The target is a bacterial DUF2442 domain-containing protein, or possibly one domain of it.

Target sequence: MSILIQNEPLAYDIKFNDDELMVFLKDGRTLNVPLVWYPSLENATKEELENYELLGDGEGIHWIDLDEDLSIKGFFQGIPMSEGEVA

Starting nanobody, numbered sequentially along the chain: DVQLVESGGGLVQPGGSLRLSCAASGRSVDDGVMGWFRQAPGKEREFIGAITVRFAITYYALSEYGRFTISRDNSKNTLYLQMNSLRPEDTAVYYCAAVVYNNGDYDNYDEYWGQGTLVTVSS

Computed backbone of the complex, before any changes:
């Protein structure tokens, strides 16, 4: 039962600014994700960033114009995006 | 194994600021998460916030709205907790913790704790 790693971290909304992606979780927490590690998002226009969909029941985020997928569970576990989601 | 050593605790007046440090040594924490907890006398341990090491993703308990900031200096392998606008209710022992994933298995991890550093907020 380590709160450092969330078992079922599900997103319901996201927001962003020039430096960070903010992911709002159903349990009330907010993740602050530095965009510097995600060049496709960092270089994207506001319109491209707003064109997203939540995958599953909030398990992931997909940006349609950028063809970029991020796993919410992966953020908590600190895994690289290229390794994808853990079953 | 990871050794975590907190420092920077002490007596501070209400409204003051304090920065806690947690030096990590031993096993690499690059594939892990580090965070801060606290425990006031007679209360249960309370989560404050955390940062993922590789991508510096931060998250906080809602109760700490805006006053506390977590950061990490990779070159020093040190986690920080910046506490501002301190109140007497922030008096507690502050603990550093880390989770480190075993290579290739994100469901298999080890968890490490420091011994804590006392923060007293009193005039």
């Amino acid at each position: 039962m380590s709160i450092l790693i969330q078992n079922e971290p599900l997103a319901y909304d996201i927001k962003f600014n020039d430096d960070e992606l903010m992911v709002f979780l159903k349990d009330g927490r907010t993740l602050n994700v530095p965009l510097v590690w995600y060049p496709s998002l960092e270089n994207a226009t506001k319109e491209e960033l707003e064109n997203y969909e939540l995958l599953g029941d909030g398990e992931g985020i997909h940006w349609i114009d950028l063809d970029e997928d991020l796993s919410i569970k992966g953020f908590f576990q600190g895994i690289p995006m290229s390794e994808g989601e853990v079953a | 194994d990871v050794q975590l050593v907190e420092s920077g605790g002490g007596l501070v007046q209400p409204g003051g600021s304090l920065r806690l440090s947690c030096a990590a040594s031993g096993r690499s924490v690059d594939d892990g998460v580090m965070g801060w907890f606290r425990q006031a006398p007679g209360k249960e341990r309370e989560f404050i916030g955390a940062i993922t090491v590789r991508f510096a993703i931060t998250y906080y308990a809602l109760s700490e709205y805006g006053r506390f900031t977590i950061s990490r200096d990779n070159s020093k392998n040190t986690l920080y907790l910046q506490m501002n606008s301190l109140r007497p209710e922030d008096t507690a022992v502050y603990y550093c913790a880390a989770v480190v994933y075993n290579n290739g298995d994100y469901d298999n991890y080890d968890e490490y704790w420091g011994q804590g550093t006392l923060v007293t907020v009193s005039s």

All structures and binding outcomes here are computed predictions, not measurements.

The first trial makes F55L in the binder's CDR2, where phenylalanine lies against target W37 and P80 and forms a backbone hydrogen bond to W37. The variant is predicted to bind better and becomes the incumbent, the best design so far. Leucine keeps these contacts and adds target G78, so its branched side chain may fit this loop more closely than a flat ring.

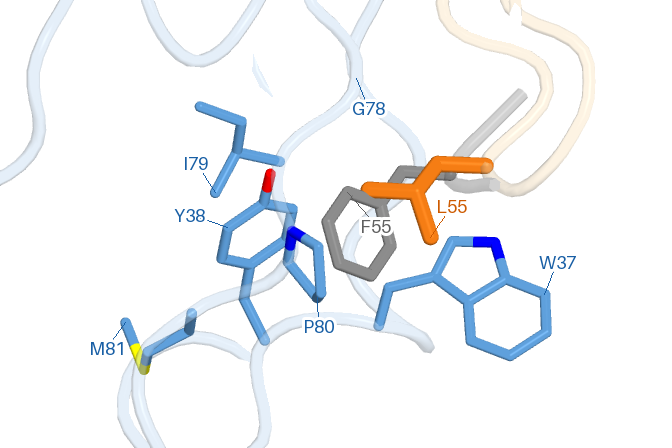
F55L beside target W37, G78 and P80, with the old side chain gray, the new one orange and target residues blue. These views use one predicted model apiece and draw its polar contacts as dashes; the text follows the consensus of the predictions, so the two can differ.

I57P replaces a CDR2 isoleucine that touches target V33 and F75. Applied to the incumbent, it strongly disfavors predicted binding. No reliable complex emerges; proline probably sacrifices hydrophobic reach and distorts the backbone beside binder T58, which pairs with target N32.

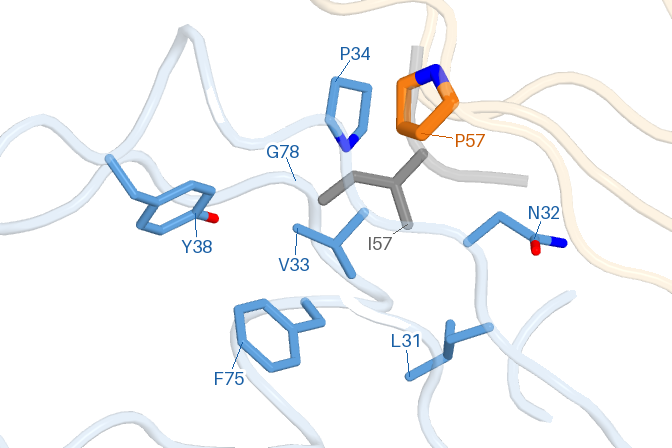
I57P, overlaid on the earlier pose, near target N32, V33 and F75.

T52S removes a methyl group from a CDR2 threonine resting against target G78. The mutant's predicted binding is greatly diminished. It finds no dependable pose, which suggests that this position needs some nonpolar bulk.

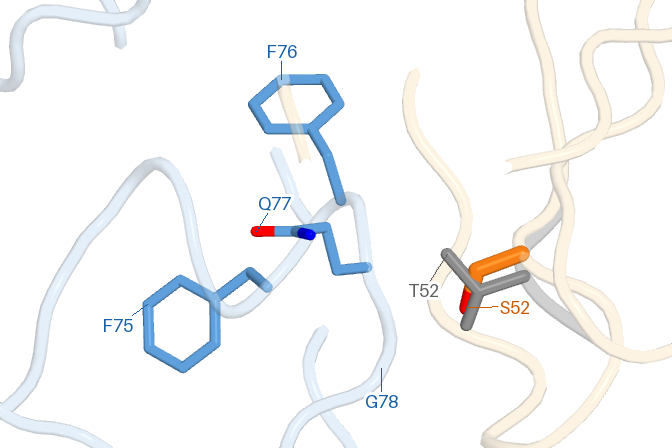
T52S beside target F75, F76 and G78.

The next trial combines L55T, at the leucine contacting target W37, G78 and P80, with E111Y, at a CDR3 glutamate that touches target I3 and hydrogen-bonds to its backbone. Modelled binding drops sharply. No convincing complex forms; a polar threonine may suit the hydrophobic site poorly, but either edit could be responsible.

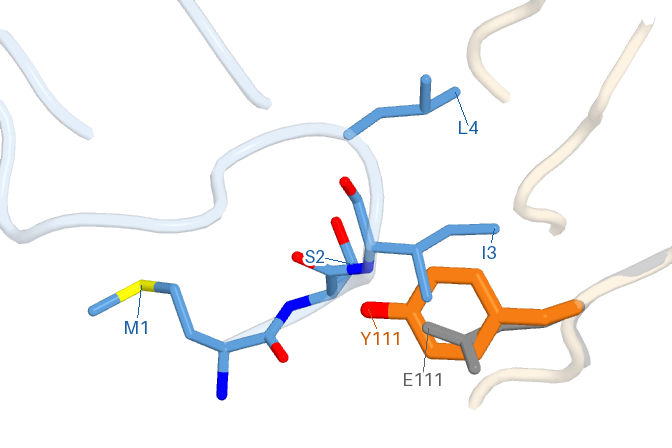
E111Y, overlaid on the earlier pose, near target S2, I3 and L4.

T58S and Y59F alter neighbors in CDR2. The threonine hydrogen-bonds to target N32, while the tyrosine contacts target L31 and F76 and bonds to the backbone of L4. In silico, the pair looks like a downgrade. Backbone pairing and ring packing survive, but an additional bond to N32 and the bond to L4 disappear, and either loss could matter.

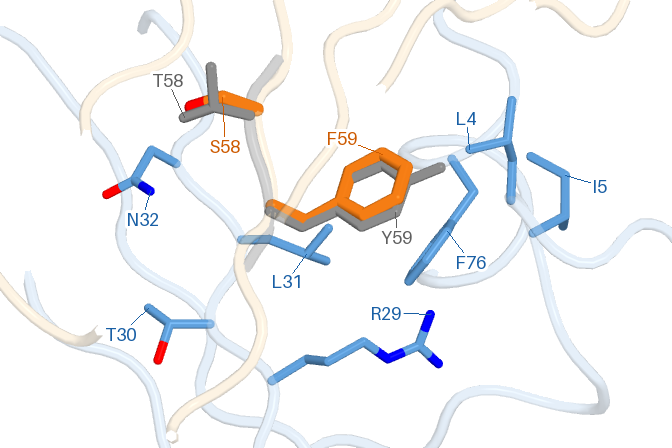
T58S and Y59F among target L4, L31, N32 and F76.

Y101F removes the hydroxyl from a CDR3 tyrosine that hydrogen-bonds to the backbone of target Q77. The variant is predicted to bind far better and is carried forward with F55L. Phenylalanine settles against target I5, F76 and Q77, while binder G104 gains a hydrogen bond to Q77 and binder Y106 gains one to the backbone of target Q6. Giving up the polar anchor plausibly frees the ring to pack and the loop to reseat.

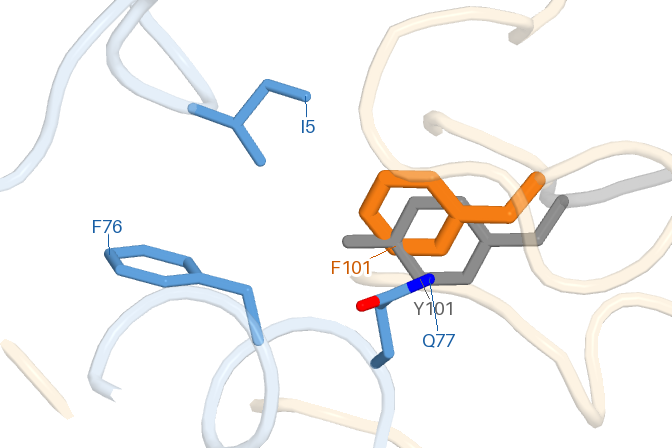
Y101F near target I5, F76 and Q77, with the old binder overlaid on the new pose.

T52I and Y59V change two residues that now both touch target F76; the tyrosine also meets target R29 and L31 and bonds to L4. Together they favor predicted binding, and both join the incumbent. Isoleucine stays on F76, while valine keeps only R29 and L31. Binder Y60 gains a backbone hydrogen bond with target T30, and binder L55 reaches target I79. Better pairing along the target strand may outweigh the lost tyrosine contacts, although this trial cannot divide the credit.

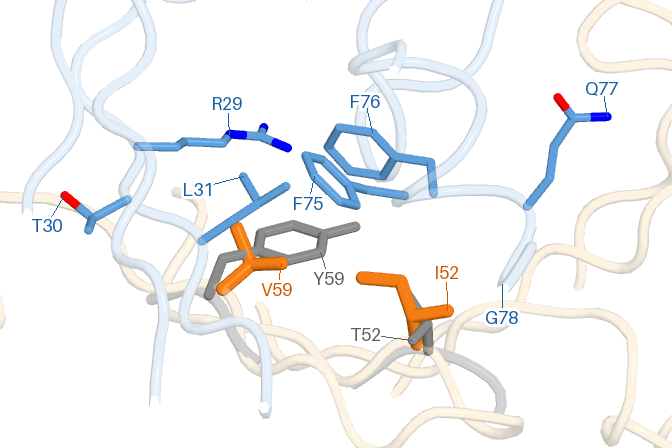
T52I and Y59V beside target R29, T30, L31 and F76.

V59Y puts tyrosine back in place of the valine lying on target R29 and L31. The mutant's computed binding is greatly diminished. Tyrosine recovers target L4 and F76, but the bond between binder Y60 and target T30 is lost. Valine therefore matters when I52 is present, perhaps because a large ring hinders close pairing of the strands.

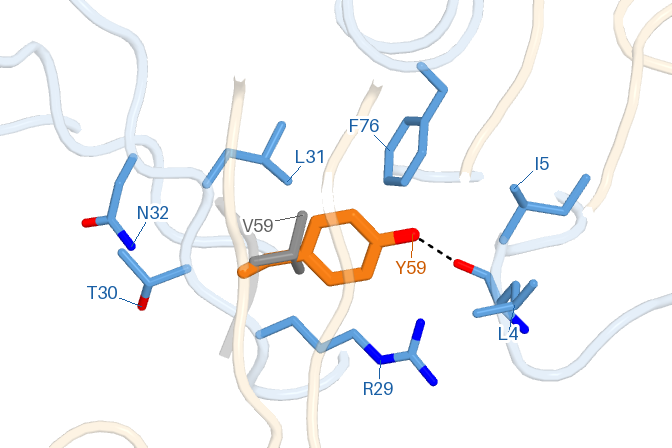
V59Y among target L4, T30, L31 and F76.

The same V59Y edit is next paired with A56G, at a CDR2 alanine that only grazes target N32 and P34. Modelled binding drops against the incumbent. Glycine remains peripheral, and the bond to target T30 is again missing. The penalty is smaller than for V59Y alone, a difference the contacts do not explain.

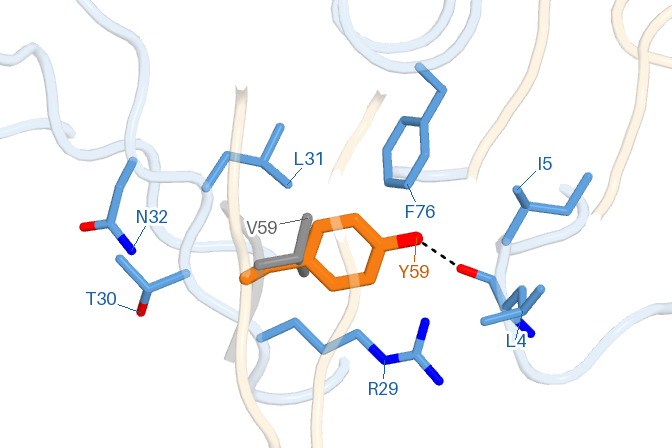
V59Y with target R29, T30, L31 and N32.

L55S shortens the leucine now surrounded by target W37, Y38, G78, I79 and P80, while V99F enlarges a CDR3 valine touching target L4. In silico, this looks like a large downgrade. Serine retains only the backbone bond to W37 and contact with P80, and phenylalanine finds no stable partner. Both sites lose hydrophobic packing, so both may contribute.

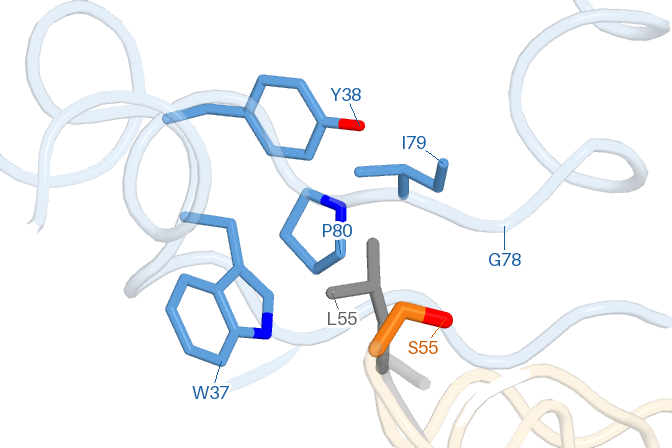
L55S beside target W37, Y38, I79 and P80.

V33W changes a CDR1 valine on target L4 and I5. It comes with Y106E, at a CDR3 tyrosine that spans target I5, P9, K73, F76 and Q77 and bonds to Q6. The variant is predicted to bind far worse. Tryptophan contacts target I3 and L4, while glutamate holds only Q77, to which it hydrogen-bonds. Losing the broad aromatic contact is a likely cost, though the tryptophan's bulk may also interfere.

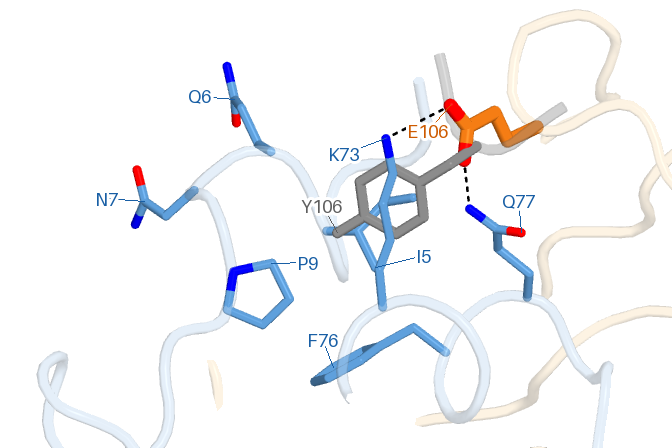
Y106E among target I5, Q6, P9, K73 and Q77.

V59T swaps a methyl for a hydroxyl on the valine contacting target R29 and L31. Applied to the incumbent, it disfavors predicted binding. Threonine keeps L31 and bonds to the backbone of target T30, but the R29 contact and binder Y60's bond to T30 vanish. The hydroxyl seems to compete with the backbone pairing.

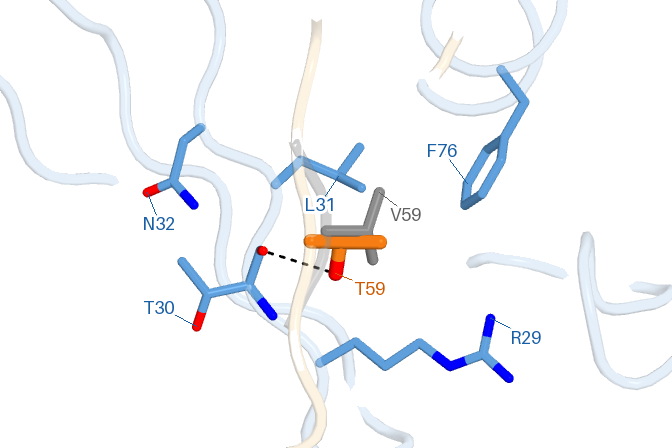
V59T beside target R29, T30 and L31.

T58W and V59L enlarge the threonine bonded to target N32 and the valine on target R29 and L31. The mutant's predicted binding is roughly preserved, and the incumbent stays. Tryptophan keeps only the backbone pairing with N32, leucine adds target F76, and binder Y60 now also rests against target T30. The extra packing may offset the lost hydrogen bond.

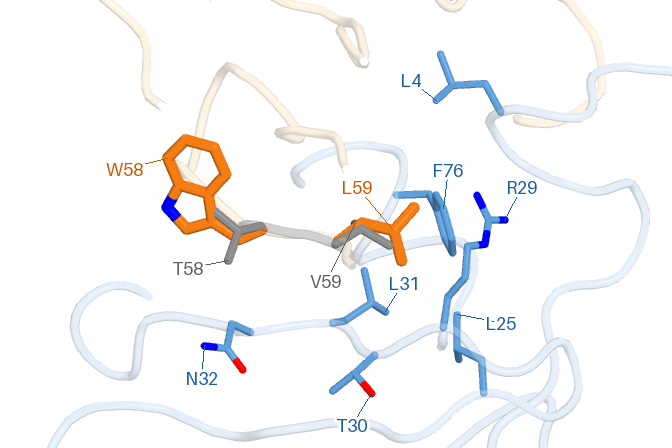
T58W and V59L among target R29, L31, N32 and F76.

V59I adds a single carbon to that same valine beside target R29 and L31. Modelled binding holds about steady, so valine is retained. Isoleucine reaches target F76 and leaves the pairing with T30 intact, while binder L55 loses target I79. The position appears to tolerate a somewhat larger aliphatic residue without profiting from it.

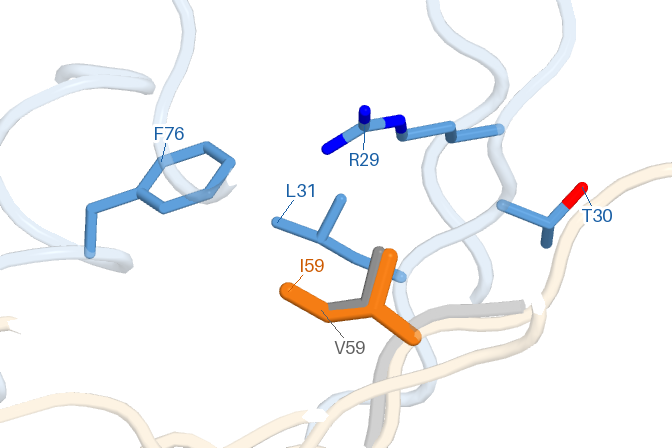
V59I near target R29, L31 and F76.

L55I and Y106L alter the leucine between target W37, Y38 and the G78–P80 loop, and the tyrosine bridging target I5, Q6 and P9 to the K73–Q77 helix. In silico, the pair looks like a downgrade. Isoleucine loses I79 and P80, the new leucine touches only the helix, and binder F101 loses target F76 and Q77. Side-chain shape seems to matter beyond hydrophobicity, though the two effects cannot be separated.

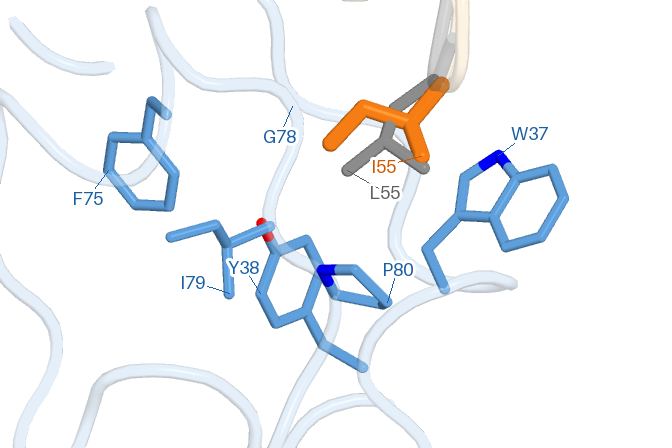
L55I beside target W37, Y38, G78 and P80.

G35R replaces a CDR1 glycine that lies just within reach of target L4. The variant is predicted to bind far worse. No credible pose results, probably because a long, charged side chain cannot fit where binder V33, F37 and V99 gather around L4.

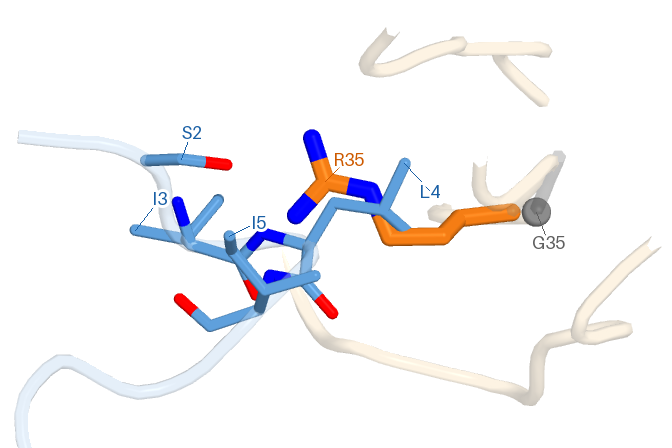
G35R, overlaid on the earlier pose, near target I3, L4 and I5.

The best design overall carries T52I, F55L, Y59V and Y101F. It is predicted to bind far better than the starting nanobody, through a confidently modelled interface.

Final sequence: DVQLVESGGGLVQPGGSLRLSCAASGRSVDDGVMGWFRQAPGKEREFIGAIIVRLAITVYALSEYGRFTISRDNSKNTLYLQMNSLRPEDTAVYYCAAVVFNNGDYDNYDEYWGQGTLVTVSS

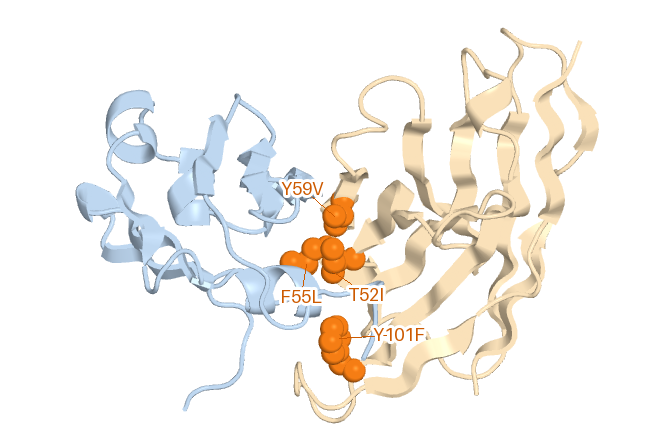
The final complex, with the target pale blue, the binder pale orange and side chains that differ from the start as orange spheres.

Against this target, the predictions favor backbone pairing flanked by well-fitted hydrophobic side chains. Binder T58 and Y60 pair with target N32 and T30, and between them position 59 does best with valine or a similar aliphatic residue, at least alongside I52. Elsewhere in CDR2, the favored design has isoleucine at 52 against target F76, isoleucine at 57 against target V33 and F75, and leucine at 55 between target W37 and the G78–P80 loop. In CDR3, phenylalanine at 101 and tyrosine at 106 link target I5 to F76 and Q77, while binder V33, F37 and V99 hold target L4.

The predictions argue against proline at 57, serine at 52, arginine at 35 and, once I52 is present, tyrosine or threonine at 59. Small polar residues at 55 and nonaromatic residues at 106 also fare poorly, although that evidence comes only from paired edits. A side-chain hydrogen bond appears to be a poor trade here when it displaces nonpolar packing or backbone pairing.